Mutating an antibody Fv against a sigma 54 DNA-binding domain

The surface covered by this Fv was mostly helical, with a cluster of charged side chains, an adjoining loop with exposed backbone and hydrophobic residues, and a separate helix presenting isoleucine and lysine. It belonged to an RNA polymerase sigma factor 54 DNA-binding domain-containing protein from Gammaproteobacteria.

Target sequence: MFFSSKVRTLGGGNCSSIVIKSFIKKIINTENHDKPFSDIQISSILNKQGLKVARRTVAKYREEMGFLSSSMRKKNYKLTFKGN

Starting design: VH: EVQLVESGGGLVQPGGSLRLSCAASGFTFSDYRMSWVRQAPGKGLEWVANIYSDGGSKYYLDSLKGRFTISRDNAKNSLYLQMNSLRAEDTAVYYCARGFLNYGRRSQPWGQGTLVTVSS VL: DIQMTQSPSSLSASVGDRVTITCRASQGIIDELAWYQQKPGKAPKLLLYAASILGSGVPSRFSGSGSGTDFTLTISSLQPEDFATYYCQQRFSAPYTFGQGTKVEIK

A model of the two together, with the target as the first chain:
Amino acid sequence: MFFSSKVRTLGGGNCSSIVIKSFIKKIINTENHDKPFSDIQISSILNKQGLKVARRTVAKYREEMGFLSSSMRKKNYKLTFKGN
Amino acid sequence: EVQLVESGGGLVQPGGSLRLSCAASGFTFSDYRMSWVRQAPGKGLEWVANIYSDGGSKYYLDSLKGRFTISRDNAKNSLYLQMNSLRAEDTAVYYCARGFLNYGRRSQPWGQGTLVTVSS
Amino acid sequence: DIQMTQSPSSLSASVGDRVTITCRASQGIIDELAWYQQKPGKAPKLLLYAASILGSGVPSRFSGSGSGTDFTLTISSLQPEDFATYYCQQRFSAPYTFGQGTKVEIK
């Protein structure tokens, strides 16, 4: 299971963005390097957790935290794996 | 080799306009959020504006809204800052900066800056 | 807006000293804090991001800690090249404010 049960009882808009950013970071930091999650897939995962977030907002938060698109992450993961 | 080169600074009178440019090379420009940050002489750093990779999501320091416009041309690997109605307090070195990278080469490239002086 | 307050504003230290700089956010920013080093006449250089993660090529004598509102940059053994001004920046929400800076001087 990729998520802990820490989503509950935050409340408010600012609390929601804290939670959303934290989840996006966790999803990307634990993703399968052969199949990185796209922004739409991350949005879908978050919506299933009750966090209504658009793909564009996922992309924005992802860029803020320094993560590239899924296609670029896949390329970068392959370079690291291939070098070993 | 990532390079960011600012240009377009200079001396301008209050109420004037300048357009700053930042030429980018050595990375896929269209993938990155870009920023302008300024530093008044002898003072600290101040964030000015961000533009996200989609080119449409733009955010500004509140005091600069309506006077400054950030834009990008992904085909030309270029970032711009249009500065209108300039004031003495806008005097600063203006840096462009790429969004930092959380994988691989964990870095945030900055240009060397271009000086804008607003003086009568 | 989130205000960032650095302490101290300046300090003097000798080579080999342990130096600690603090940064306090006016509201919670999780770990979305970066530290920069700036030498006179140069652009800032990213030292740490996400409060504690070293940028590439940054010496291991630099470390960061904290979450929420209180953050610390530590230089474990100050070197001659570390005399510079240090800035924190919150990257949690616009405007992405910087601290006022901490000047680290020799002596």
């Amino acid at each position: 299971m990729f998520f802990s049960s820490k989503v509950r009882t935050l409340g408010g808009g600012n609390c929601s963005s804290i939670v959303i950013k934290s989840f996006i970071k966790k999803i990307i930091n634990t993703e399968n390097h052969d199949k990185p999650f796209s922004d739409i897939q991350i949005s879908s995962i978050l919506n299933k957790q009750g966090l209504k977030v658009a793909r564009r907002t996922v992309a924005k938060y992802r860029e803020e935290m320094g993560f590239l698109s899924s296609s670029m992450r896949k390329k970068n993961y392959k370079l690291t794996f291939k070098g070993n | 080799e990532v390079q960011l080169v600012e240009s377009g600074g200079g001396l301008v009178q209050p109420g004037g306009s300048l357009r700053l440019s930042c030429a980018a090379s050595g990375f896929t420009f269209s993938d990155y959020r870009m920023s302008w940050v300024r530093q008044a002489p002898g003072k600290g750093l101040e964030w000015v504006a961000n533009i996200y990779s989609d080119g449409g999501s733009k955010y500004y320091l509140d005091s600069l809204k309506g006077r400054f416009t950030i834009s990008r041309d992904n085909a030309k690997n270029s970032l711009y800052l249009q500065m209108n109605s300039l004031r003495a307090e806008d005097t600063a070195v203006y840096y462009c900066a790429r969004g930092f990278l959380n994988y691989g080469r964990r870095s945030q490239p900055w240009g060397q800056g271009t000086l804008v002086t607003v003086s009568s | 807006d989130i205000q960032m307050t650095q302490s101290p504003s300046s300090l003097s230290a000798s080579v080999g000293d342990r130096v600690t700089i603090t940064c306090r956010a006016s509201q919670g920013i999780i770990d979305e804090l970066a530290w920069y080093q700036q030498k006179p006449g140069k652009a800032p250089k990213l030292l740490l991001y996400a409060a504690s993660i070293l940028g590439s090529g940054v010496p291991s004598r630099f470390s960061g800690s904290g979450s929420g509102t209180d953050f610390t940059l530590t230089i474990s053994s100050l070197q001659p090249e570390d005399f510079a001004t240090y800035y924190c920046q919150q990257r949690f929400s616009a405007p992405y404010t910087f601290g006022q800076g901490t000047k680290v001087e020799i002596k």

Every structure and binding outcome here was computationally predicted rather than measured. Antibody residues carry a VH or VL prefix, and unprefixed residues belong to the target. Numbering is sequential along each chain and follows no antibody scheme. Each design was built on the current lead, initially the starting Fv, and compared with it.

1. The mutation VH L101->K replaced a CDR-H3 leucine that rested against L68 in the target's loop. Computed binding went down, and the leucine stayed. The variant could not be placed reliably on the target, but a charged amine was probably a poor partner for a hydrophobic side chain.

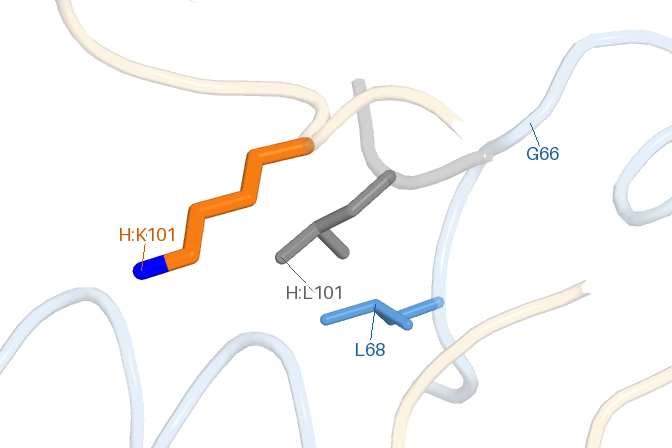
VH L101->K beside target G66 and L68, with the old side chain in gray, the new one in orange and target residues in blue. Each close-up shows one of several predicted models, with close polar atoms joined by dashes; the description keeps to bonds found in a majority of the models.

2. This design paired VH Y103->W in CDR-H3 with VL I30->V in CDR-L1. The tyrosine had touched F67, R73 and Y77, and the isoleucine I18. Computed binding went up, making this the current lead. The tryptophan lay against N76 and Y77 and the valine still met I18, although VL D31 lost its salt bridge to K25 and VL F92 its packing against K21. The broader indole ring may have covered the helix better, but neither mutation was tested alone.

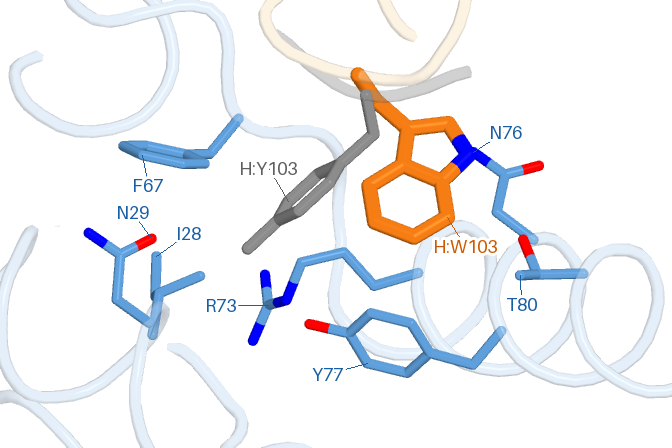
VH Y103->W among target residues including F67, R73, N76, Y77 and T80.

3. In CDR-H2, VH S53->R changed a serine that hydrogen-bonded to E63 through both backbone and side-chain contacts. Computed binding went down sharply, and the mutation was dropped. No dependable model of the complex emerged. Arginine can pair with glutamate, but this spot probably required the close fit of a small hydrogen-bond donor.

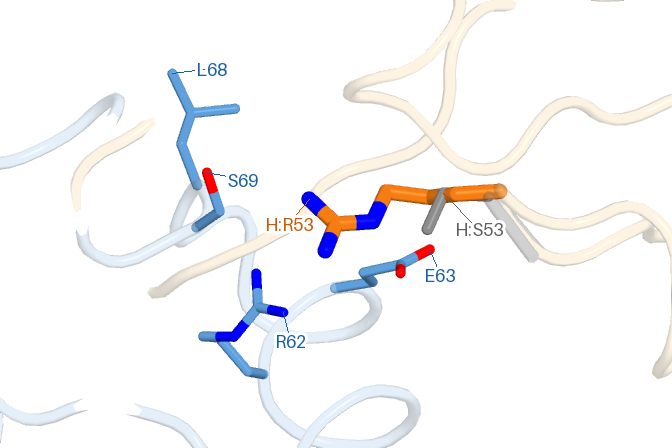
VH S53->R laid onto the earlier design's pose, with target R62, E63, L68 and S69.

4. Two aspartates were replaced by VH D54->S in CDR-H2 and VL D31->I in CDR-L1. They had only grazed R56 and K25, respectively. Computed binding went far down, so both were retained. The binding geometry became uncertain, and such faint contacts hardly explained the loss. Removing two negative charges near basic residues may have weakened longer-range attraction.

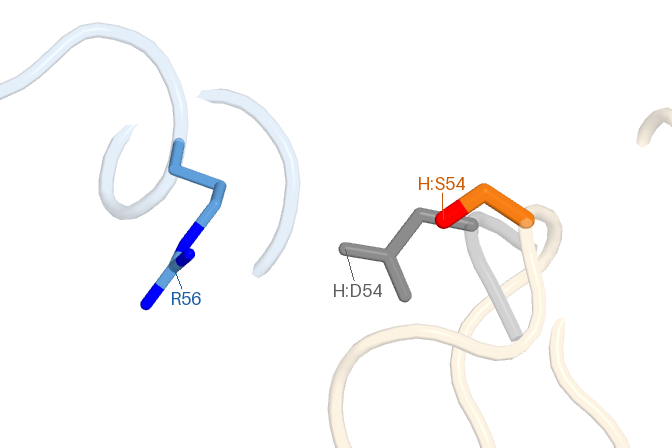
VH D54->S superimposed on the earlier design's pose near target R56.

5. VH R33->Y exchanged a CDR-H1 arginine that lay against E64. Computed binding went up by a wide margin, and this design became the current lead. The tyrosine contacted both E63 and E64 and made a backbone hydrogen bond with E63. Elsewhere, VL Y49 gained a hydrogen bond to the E64 backbone, while those from VH Y59 to K60 and VH N102 to the M65 backbone disappeared. The arginine had formed no salt bridge, and a flat ring probably fitted the glutamates' carbon stems better.

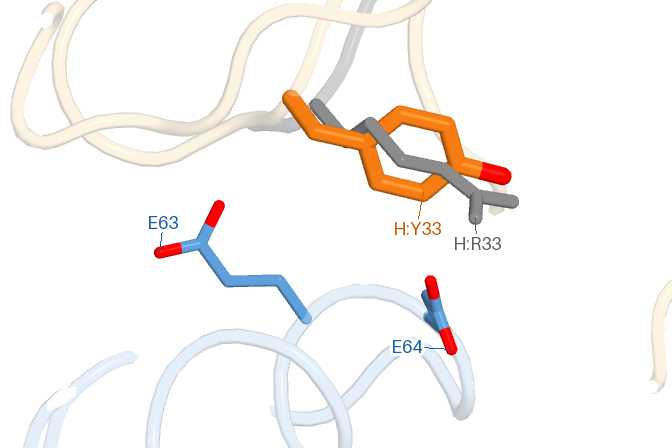
VH R33->Y with target E63 and E64.

6. VH G56->R and VH Y59->R put two arginines into CDR-H2. The glycine had no consistent target contact, whereas the tyrosine leaned on K60. With both in place, computed binding went down and the current lead stood. VH R56 pressed against the target's own R56, and VH R59 found no lasting partner. Charge repulsion, lost packing against K60, or both could have been responsible.

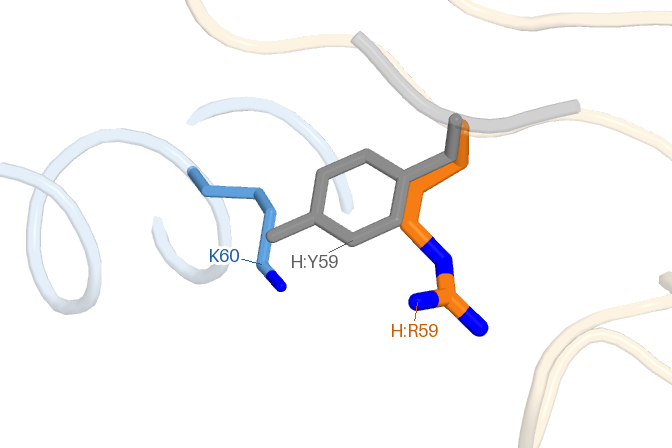
VH Y59->R with target K60.

7. In CDR-L3, VL Y96->L replaced a tyrosine that hydrogen-bonded to E64. Computed binding went down steeply, and the tyrosine was kept. Leucine made no stable target contact, and VL F92 lost its backbone hydrogen bond with K21, although VH Y59 regained its bond to K60. Because leucine lacks both the hydroxyl and the aromatic ring, this design alone could not show which mattered.

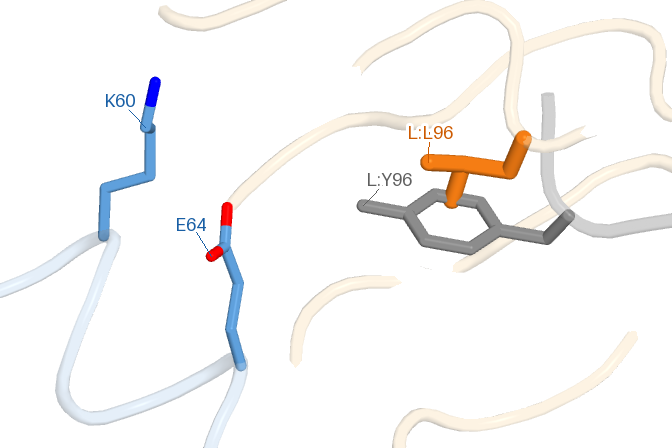
VL Y96->L with target K60 and E64.

8. VH D54->E lengthened an aspartate that, in the current lead, formed a salt bridge with R56. Computed binding went down, so the aspartate remained. The glutamate paired with R55 instead, touched A59 and made a backbone hydrogen bond with E63, but it also approached the negatively charged D39. That repulsion and the change of partner may have outweighed the added contacts.

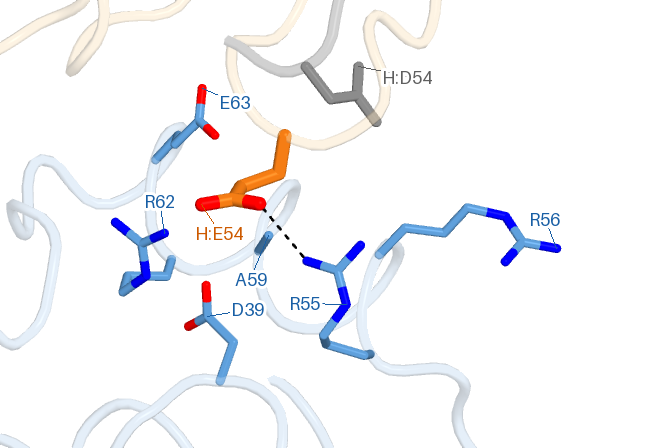
VH D54->E among target D39, R55, R56, A59, R62 and E63.

9. The next design combined VH Y32->V in CDR-H1 with VH Y52->N in CDR-H2. The first tyrosine had covered L68, while the second lay across K60, E63 and E64 and hydrogen-bonded to E64. Computed binding went down heavily, and neither mutation was kept. The prediction gave no trustworthy placement. The shorter side chains probably could not fill the space left by the rings, though their separate costs remained unknown.

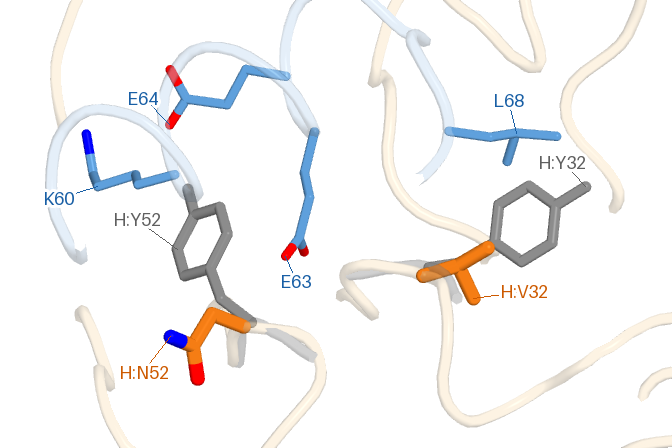
VH Y52->N and VH Y32->V laid onto the earlier design's pose, with target K60, E63, E64 and L68.

10. VH F100->T in CDR-H3 came with VL F92->M in CDR-L3. VH F100 had only brushed E63, M65 and G66, while VL F92 sat against I18 and made a backbone hydrogen bond with K21. Computed binding went down a long way, leaving the current lead in place. Threonine skimmed E63 and G66, and methionine preserved the old contacts and added S17. VL R91 gained a backbone hydrogen bond with K21, while VL Y49 lost its bond to the E64 backbone. These modest changes did not explain the drop, though either ring might have supported its loop's shape.

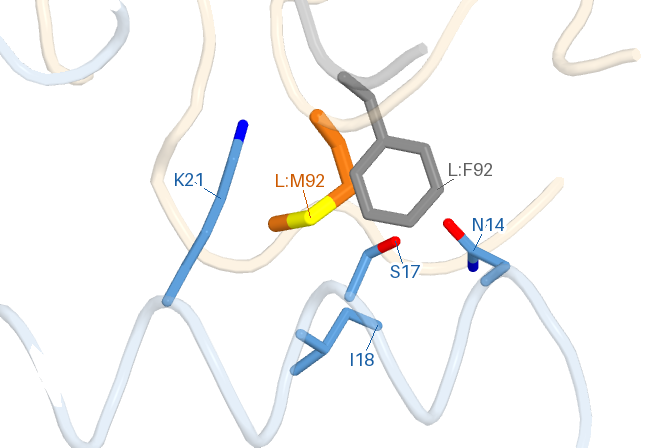
VL F92->M with target N14, S17, I18 and K21.

11. Within CDR-H1, VH T28->F and VH D31->E altered two lightly engaged residues. Both had grazed M72, and the aspartate also L68 and S69. Computed binding went up, and the pair was carried forward in the current lead. Both new side chains settled against M72, and the glutamate hydrogen-bonded to the backbone and side chain of S69. Extra reach probably firmed up marginal contacts, although the credit could not be divided between the mutations.

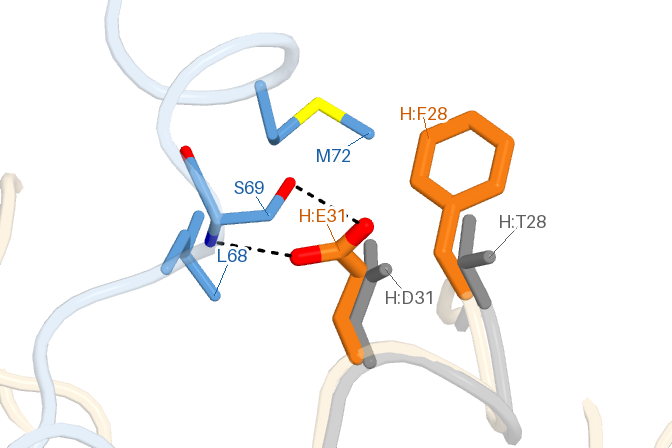
VH D31->E and VH T28->F with target L68, S69 and M72.

12. VH Y33->D was tried together with VL F92->V. The tyrosine had packed against E63 and E64, and the phenylalanine against N14 and I18, with backbone hydrogen bonds to E63 and K21, respectively. Computed binding went down sharply, and the design was set aside. Its contacts could not be assigned reliably. An aspartate facing two glutamates was a plausible cause, as was the loss of either ring.

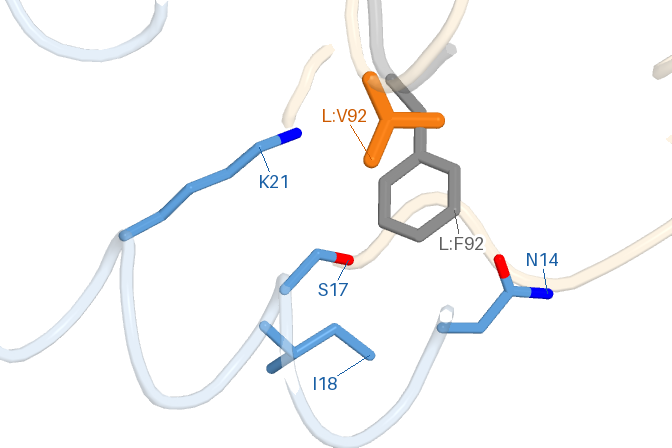
VL F92->V superimposed on the earlier design's pose, with target N14, S17, I18 and K21.

13. VH S53->D again replaced the serine that hydrogen-bonded to E63. Computed binding went far down, and serine stayed. The aspartate kept the backbone bond and touched E63, but lost the other hydrogen bond and brought like charges together, and the Fv shifted on the target. Since arginine had also fared badly, the position appeared to favor a small, neutral donor.

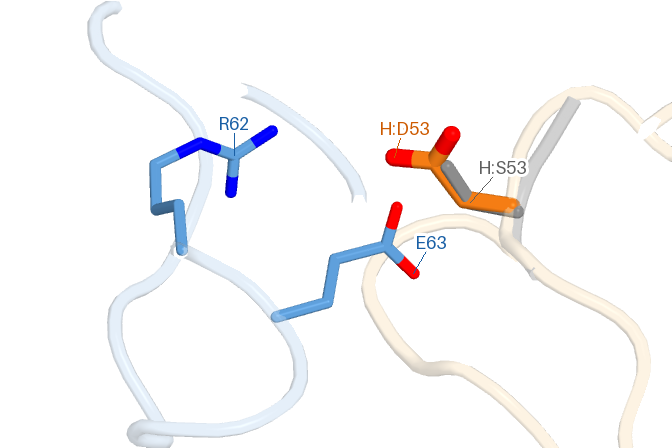
VH S53->D with target R62 and E63.

14. VL Y96->F removed just the hydroxyl from the tyrosine that hydrogen-bonded to E64. Computed binding held about level, and the current lead was unchanged. Phenylalanine made only glancing contact with E64. Set beside the leucine result, this suggested that the ring mattered more than the hydrogen bond, perhaps by bracing neighboring loops.

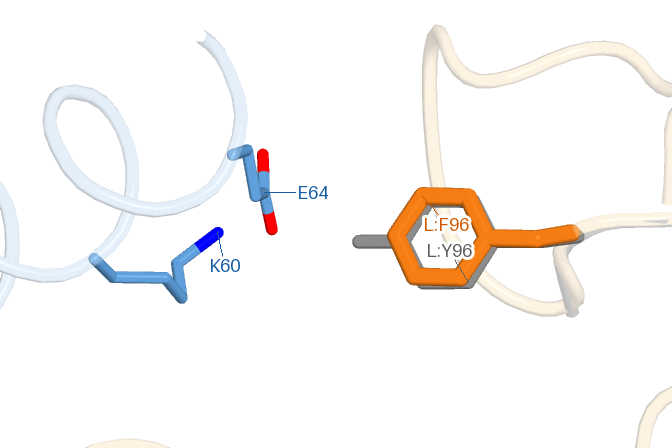
VL Y96->F with target K60 and E64.

15. VH F100->Y added a hydroxyl to the ring that brushed E63, M65 and G66. Computed binding stayed about the same, so phenylalanine was retained. Tyrosine made the same faint contacts, and its hydroxyl apparently found neither a partner nor an obstacle.

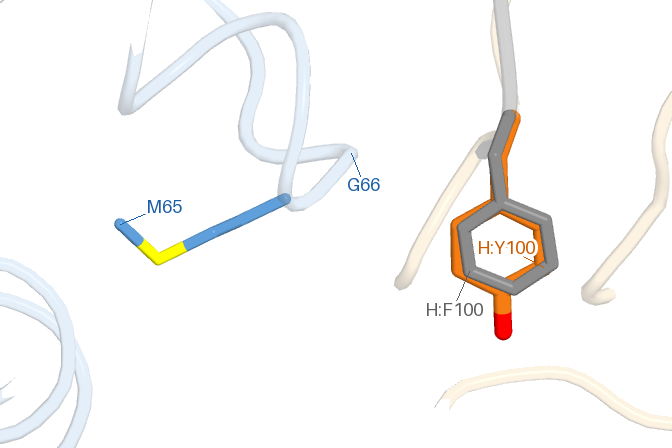
VH F100->Y with target M65 and G66.

The best overall was design 11, carrying VH T28->F, VH D31->E, VH R33->Y, VH Y103->W and VL I30->V. Its computed binding was far above that of the starting Fv, and its interface was predicted with confidence.

Final design: VH: EVQLVESGGGLVQPGGSLRLSCAASGFFFSEYYMSWVRQAPGKGLEWVANIYSDGGSKYYLDSLKGRFTISRDNAKNSLYLQMNSLRAEDTAVYYCARGFLNWGRRSQPWGQGTLVTVSS VL: DIQMTQSPSSLSASVGDRVTITCRASQGIVDELAWYQQKPGKAPKLLLYAASILGSGVPSRFSGSGSGTDFTLTISSLQPEDFATYYCQQRFSAPYTFGQGTKVEIK

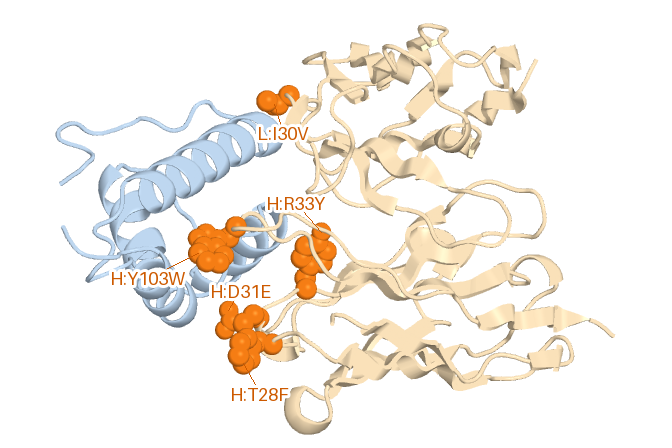
The final complex, with the target in pale blue, the Fv in pale orange and side chains that differ from the start as orange spheres.

For this target, the predictions favored aromatic rings around K60, E63 and E64, particularly VH Y33, the clearest single gain, alongside VH Y52 and VH Y59. They also favored serine at VH 53, aspartate at VH 54 near R56, and either tyrosine or phenylalanine at VL 96 and VH 100. Along the target's loop, VH Y32 and VH L101 covered L68, while VH N102 paired backbone to backbone with G66.

At the edges, where the evidence came from paired mutations, the predictions favored longer reach: VH F28 on M72, VH E31 at S69, and VH W103 on N76 and T80. VL V30 and VL F92 covered I18, and VL E32 supplied a negative charge for K21. The predictions argued against charge at VH 53, lysine at VH 101, like charges near R56, D39 or E63, and trading interface rings for smaller, nonaromatic side chains.